A loop proline, cradled by side chains of the binder, marked the site that this nanobody (VHH) occupied on a type II toxin-antitoxin system PemK/MazF family toxin from Acidobacteriota. All structures, and all gains, losses and ties in binding, were computed rather than measured.

Target sequence: MKSSESPRRGEIWHANTGGKRHSVVIISLDARNTSERVTSVLAVPFGSYGSPGPTSKRMEPGETGLPQASFPKAHFISVIEKKDLVERLPRRLSQSQMRELVAMVNRAIDPDAPYDDK

Starting nanobody: QVQLQESGGGLVQPGGSLRLSCAASGFTSTNIISYWVRQAPEKGLEWVSTISRDSSKIYYADSVKGRFTVSRDNAKNTLYLQMNSLKPEDAAQYYCAKMIPDSDDAFDEYRGQGTQVTVSS

This is the structural model for those sequences.
Amino acid sequence: MKSSESPRRGEIWHANTGGKRHSVVIISLDARNTSERVTSVLAVPFGSYGSPGPTSKRMEPGETGLPQASFPKAHFISVIEKKDLVERLPRRLSQSQMRELVAMVNRAIDPDAPYDDK
Amino acid sequence: QVQLQESGGGLVQPGGSLRLSCAASGFTSTNIISYWVRQAPEKGLEWVSTISRDSSKIYYADSVKGRFTVSRDNAKNTLYLQMNSLKPEDAAQYYCAKMIPDSDDAFDEYRGQGTQVTVSS
């Protein structure tokens, strides 16, 4: 992948994984995203369905550049191979939108959650 | 077999108008999102406008809001984009597209061959 074509944090891409197309936002740091040695990124996919909640927020087409209202799925954070990022969309999340998204990820994995194994 | 065919592109002067059409065939799903996207040379594929099957949900990118109007004729399986007050930055290959959600976070997308819009003085 050429340096000018490397994914960047906050960018929205179409990805082909599992034989299906997905819309995802890149959340990994740009040191990883632009590295020639690292072949993957961390991303959060957008879903077509959802309800508002602590790990879900409705985002409109005007916010994402996606063709419908979409729901970032914080629980579905995943590693995506850079070669599977097939199409960059022009819209990039703002810093405040990214902060909100990362907060949803943080709530999904809760760094303070106790181990409940009594 | 699913097909999408765009037409109506051409050369216009700034401030001019064009009407794009997209004839669709072979689609049997009722959960289809229809939309227009465009691509200028060396740029990403930019979403332009969306219309739901019953025309109850219509969205526009900020860059075209107030100038473009999307519509559909379900009896003819045809999607339209009326483009008014055209600017040089609107010059692009315009594609109609349909998205069919497969699961919560996956979808199939169909895109036509596109029609070229050129805006020059």

Residues were numbered sequentially along each chain, without an antibody scheme. The proline, target Pro67, lay against binder Tyr35, Trp47 and Thr50. The binder's CDR3 ran along the target strand bearing Lys20, Arg21 and His22, and reached target Ser48, Tyr49 and Lys73. Each round altered the best design so far, called the reference, beginning with the starting nanobody.

Round 1 introduced P101L, and the variant's predicted hold on the target was firmer than the reference's. In CDR3, Pro101 had only grazed target Ser48 and Tyr49, whereas leucine rested against the serine. Binder Asp104 gained contacts with target Gly47 and Ser48, and binder Met99 reached target Pro67, although binder Asp105 left target Phe76. Better packing or a freer backbone may have been responsible. The change was kept.

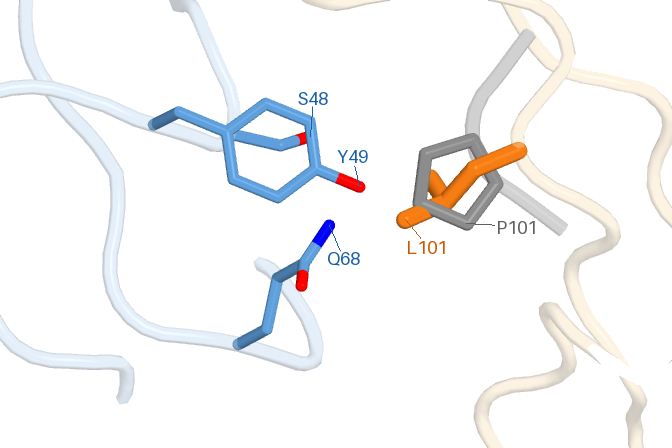
P101L is shown with the old side chain in gray, the new one in orange, and target Ser48, Tyr49 and Gln68 in blue. Here and below, any dashes link polar atoms that lie close in one sampled model; a bond that most other predictions lack is treated as absent in the text.

Round 2 assessed Y35L+M99W+D104Y, and the computed verdict was strongly detrimental. The binder adopted a different pose, with its positions 35 (CDR1) and 99 moving from target Pro67 toward target Gly53 and Pro54. Asp104 had hydrogen-bonded to the target backbone at Ser48 and Tyr49 and formed a salt bridge with target Lys73, but tyrosine found no stable partner. Losing that network plausibly contributed.

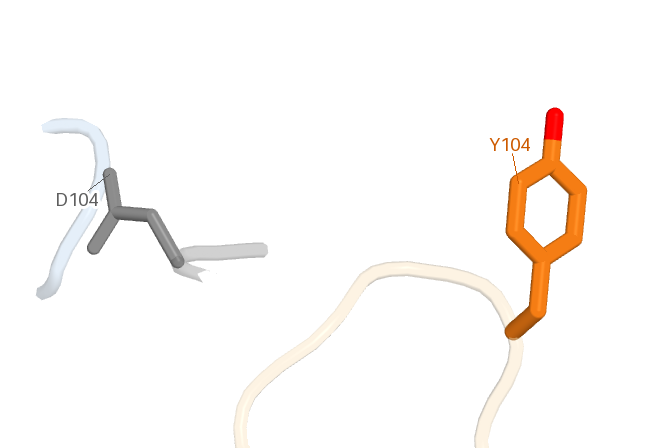
D104Y is shown with the old binder laid onto the new pose and no target residue near enough to draw.

In round 3, predicted binding with L101R+D105T improved. Arg101 stayed against target Ser48 and added a hydrogen bond to target Gln68. Binder position 105 exchanged a backbone hydrogen bond to target His22 for packing against target Pro45 and Phe76, a nonpolar patch that probably suited threonine's methyl group better than a carboxylate. Both changes entered the reference.

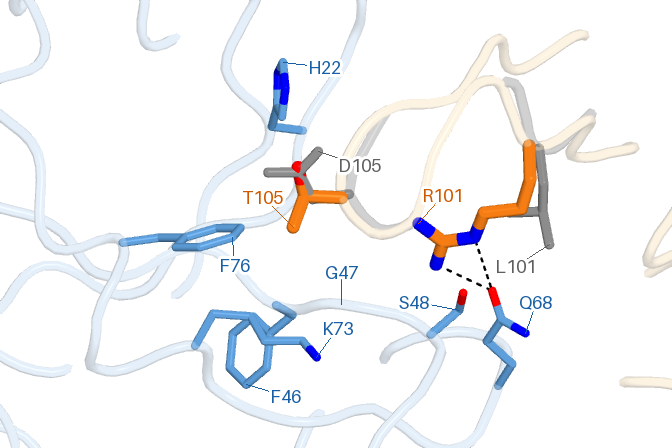
L101R and D105T are shown with target residues including His22, Ser48, Gln68 and Phe76.

Round 4 tested Y35W+D108E, whose modelled hold was much looser than that of the reference. Trp35 still touched target Pro67, and Glu108 in CDR3 preserved the salt bridge with target Lys20, though it no longer packed against that lysine. Both side chains had grown and may have fitted poorly, but the contacts did little to explain so large a loss.

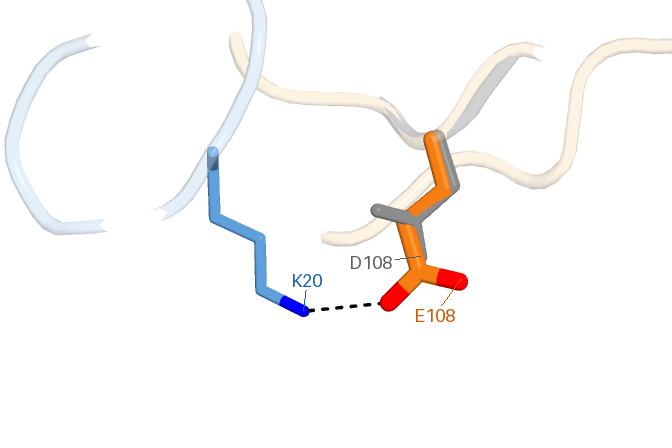
D108E is shown beside target Lys20.

Round 5 examined D102Y+F107N, and the prediction was heavily unfavorable. In the reference CDR3, Asp102 had formed a salt bridge with target Lys20, while Phe107 lay against target Arg21 and His22 and made a backbone hydrogen bond with the arginine. The variant could not be placed reliably. A small amide was probably a poor substitute for the phenyl ring, although the changes were not separated.

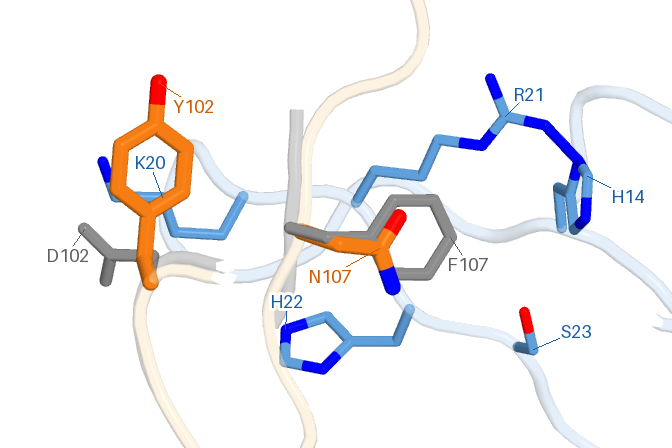
D102Y and F107N are shown with target His14, Lys20, Arg21, His22 and Ser23.

With R101P+D102L in round 6, predicted binding held about level, and the reference stayed. Pro101 lost the hydrogen bond to target Gln68, Leu102 had no consistent partner, and the salt bridges from binder positions 102 and 108 to target Lys20 disappeared. Those polar contacts seemed dispensable, unless offset by new packing such as that of binder Phe107 against target His14.

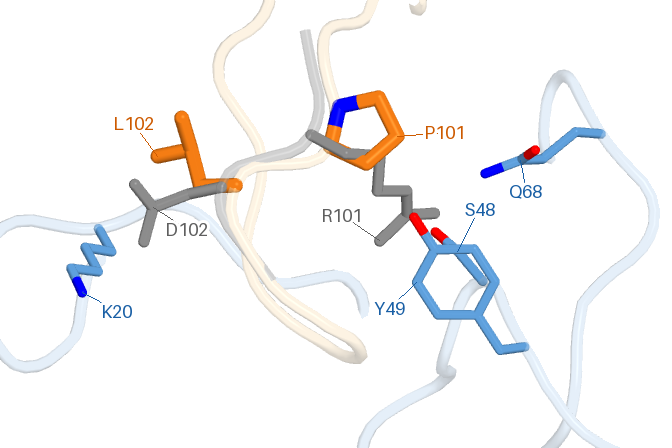
R101P and D102L are shown with target Lys20, Ser48, Tyr49 and Gln68.

Round 7 made R101L alone, and the expected hold was neither firmer nor looser. Leucine kept the contact with target Ser48 and gave up the hydrogen bond to target Gln68. Because this variant differed from the round 1 design only by D105T, the gain in round 3 appeared to come mainly from threonine. The reference retained Arg101.

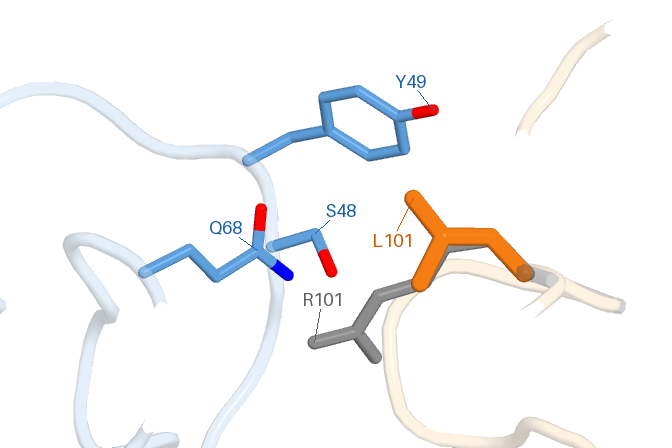
R101L is shown with target Ser48, Tyr49 and Gln68.

Round 8 evaluated M99Q+A106W, which was computed to be severely detrimental. Gln99 scarcely reached target Pro67, where methionine had packed. Trp106 touched target Lys20 and His22 as alanine had, but other CDR3 contacts were lost, including that of binder Thr105 with target Pro45. The bulky indole may have displaced the loop, though glutamine could have shared the blame.

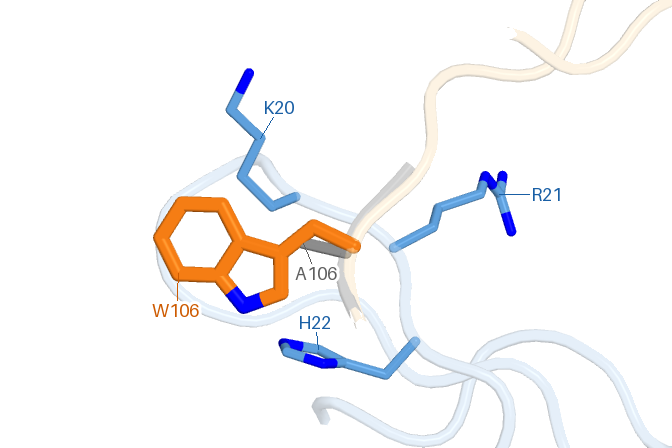
A106W is shown with target Lys20, Arg21 and His22.

In round 9, modelled binding with Y59I+D102Y+F107P worsened sharply, and no dependable pose emerged. The changes removed the CDR2 tyrosine that lay against target Pro61, an acid paired with target Lys20, and the ring covering target Arg21 and His22. Proline also lacks an amide hydrogen and may have disturbed backbone pairing with the target strand.

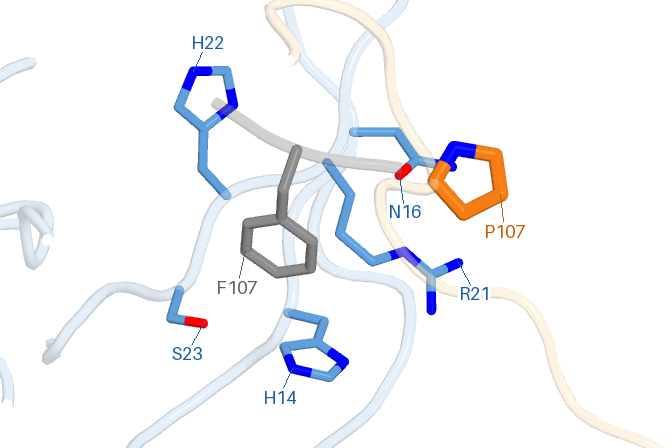
F107P is shown on the earlier design's pose, with target His14, Asn16, Arg21, His22 and Ser23.

Round 10 combined Y59L+M99T+A106D, giving a far looser predicted hold than the reference. Binder Tyr59 and Met99 had rested on target Pro61 and Pro67, respectively, and binder Ala106 on target Lys20 and His22. Reduced proline packing or a carboxylate in a confined space could have been costly, but there was no trustworthy structure to distinguish them.

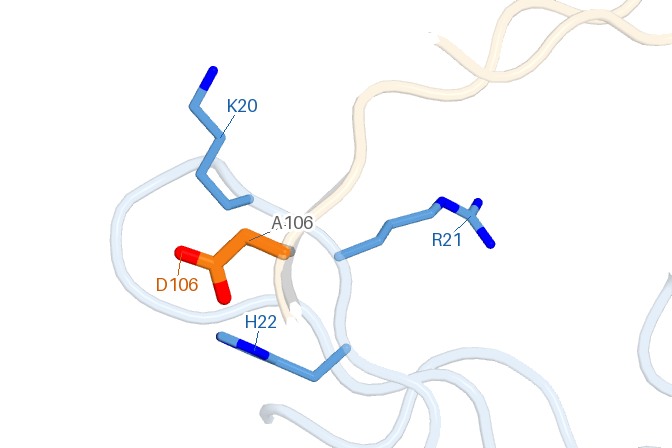
A106D is shown with target Lys20, Arg21 and His22.

Round 11 assessed D108Y by itself, and the computed verdict was strongly detrimental. Asp108 had packed against target Lys20 and paired with its charge, whereas the variant had no reliable placement. Since that salt bridge had vanished without penalty in round 6 and survived in the poor round 4 variant, aspartate's compact shape may have mattered more than the ion pair.

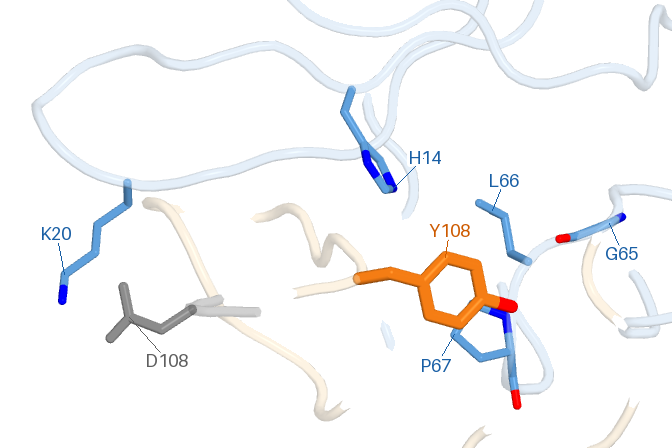
D108Y is shown on the earlier design's pose, with target His14, Lys20, Gly65, Leu66 and Pro67.

With F107L in round 12, predicted binding fell steeply, and the pose became uncertain. Leucine remained hydrophobic and could in principle make the same backbone hydrogen bond to target Arg21. This single change therefore suggested a need for the broad, flat ring that had lain against target Arg21 and His22, consistent with the asparagine and proline variants.

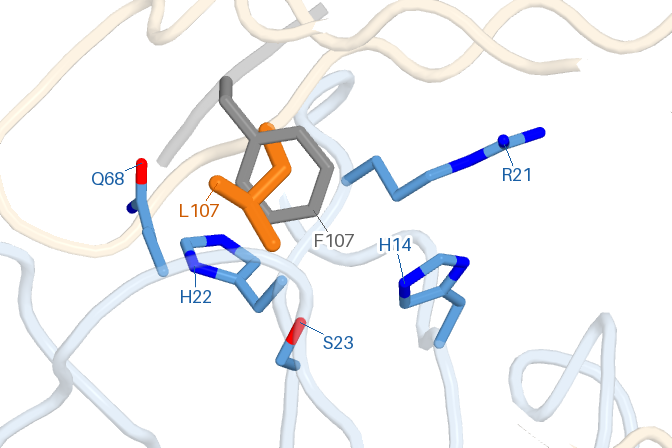
F107L is shown with target His14, Arg21, His22, Ser23 and Gln68.

Round 13 introduced I33M+Y59L+D104N, and the expected grip was much looser, with no credible pose. Ile33 in CDR1 had only brushed target Pro67 and Gln68, while binder Tyr59 had covered target Pro61. Asparagine kept the size of Asp104 but lacked the charge to pair with target Lys73, a plausible cost that was not isolated from the other changes.

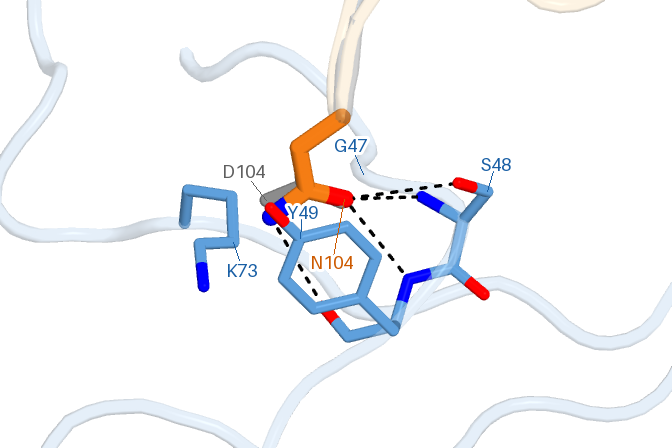
D104N is shown with target Gly47, Ser48, Tyr49 and Lys73.

Round 14 evaluated M99R+R101L+D102L, and the predicted effect was beneficial. Arg99 preserved methionine's packing against target Pro67 and added hydrogen bonds to target His14 and Ser23, as a long aliphatic stem with a polar tip can. Leu101 made only glancing contact. Leu102 lay against target Lys20, which lost its salt bridges to binder positions 102 and 108. Since R101L and D102L had appeared in neutral variants, Arg99 was the likeliest source of the gain, though it was never tested alone. All three changes were carried forward.

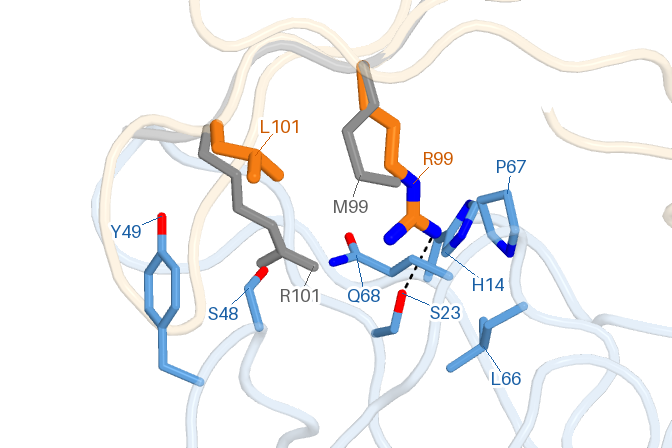
M99R and R101L are shown with target residues including His14, Ser23, Ser48 and Pro67.

In round 15, computed binding with Y35F+T50W+T105V worsened greatly, and the binder could not be positioned with confidence. Thr50 in CDR2 had both packed against target Pro67 and hydrogen-bonded to its backbone, so tryptophan may have crowded a close fit. The other changes removed hydroxyls from binder side chains facing target Pro67 and the target's Pro45 and Phe76 patch, and their share was unresolved.

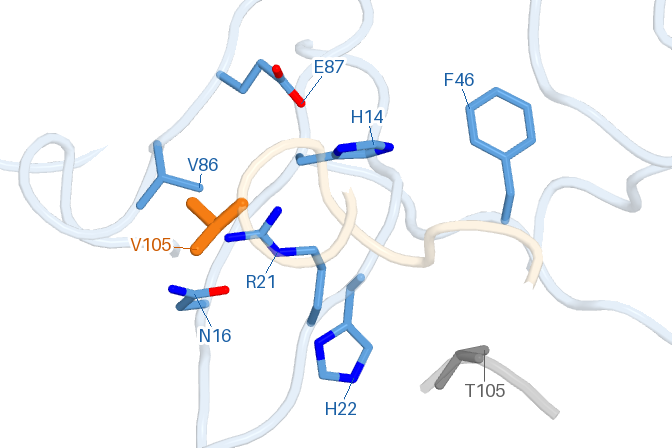
T105V is shown on the earlier design's pose, with target residues including Arg21, His22 and Phe46.

Round 16 tested R99F+T105N+E109D, whose modelled hold was far looser than the reference's. Phe99 still met target Pro67 but could not hydrogen-bond to target His14 or Ser23. Asn105 left target Pro45 and Phe76 for a backbone hydrogen bond to target His22, resembling the original aspartate. Asp109, shorter than the glutamate it replaced in CDR3, lost the salt bridge with target Arg21. Any of these losses could have contributed.

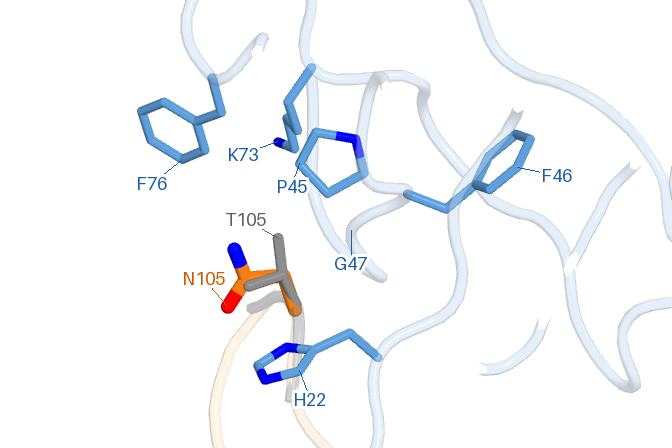
T105N is shown with target residues including His22, Pro45 and Phe76.

Round 17 examined Y35F+A106S, and the computed effect was inconsequential. Phe35 maintained the contact with target Pro67, as did Ser106 with target Lys20 and His22, suggesting that ring shape and small size, respectively, sufficed. Binder Arg99 lost its bond to target Ser23, and binder Glu109 its bridge to target Arg21, without evident net cost. Neither change was adopted.

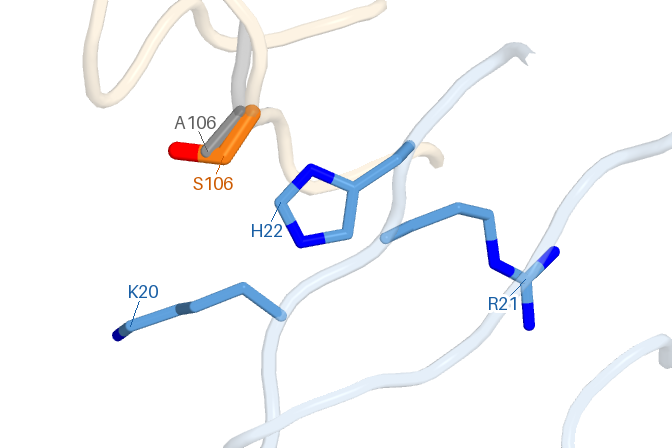
A106S is shown with target Lys20, Arg21 and His22.

The best design overall was that of round 14, which differed from the start by M99R+P101L+D102L+D105T. It was predicted to bind far better than the starting nanobody, with a confidently modelled interface.

Final sequence: QVQLQESGGGLVQPGGSLRLSCAASGFTSTNIISYWVRQAPEKGLEWVSTISRDSSKIYYADSVKGRFTVSRDNAKNTLYLQMNSLKPEDAAQYYCAKRILLSDTAFDEYRGQGTQVTVSS

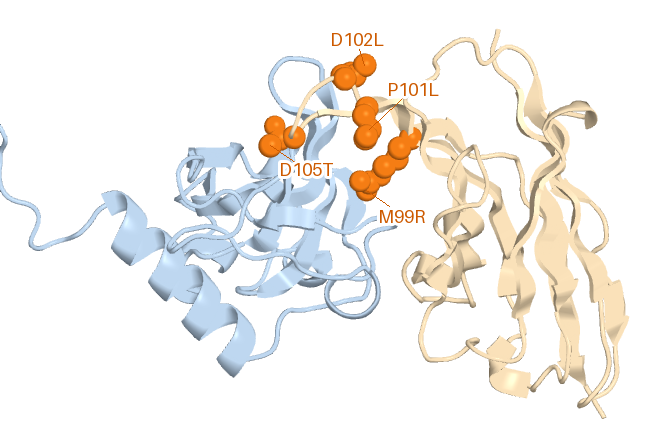
The final complex is shown with the target in pale blue, the binder in pale orange, and side chains that differ from the start as orange spheres.

Taken together, the predictions favored a CDR3 with an aromatic Phe107 against target Arg21 and His22 and a compact Asp108 beside it, both supported by single changes. They also favored threonine at binder position 105, facing target Pro45 and Phe76. Combined changes pointed to Asp104 for target Lys73 and the neighboring Ser48 and Tyr49 backbone, Arg99 for target Pro67, His14 and Ser23, and alanine or serine at binder position 106. Leucine outperformed proline at binder position 101 in the starting background, but positions 101 and 102 were later tolerant, and salt bridges to target Lys20 appeared optional.

Around target Pro61 and Pro67, the favored designs kept tyrosine or phenylalanine at binder position 35, together with Thr50, Tyr59 and the never-varied Trp47. The predictions argued most directly against removing the ring at binder position 107 or placing a bulky one at 108. Less directly, they argued against losing the charge at 104, replacing the aromatic at 59, and putting tryptophan at 35, 50, 99 or 106.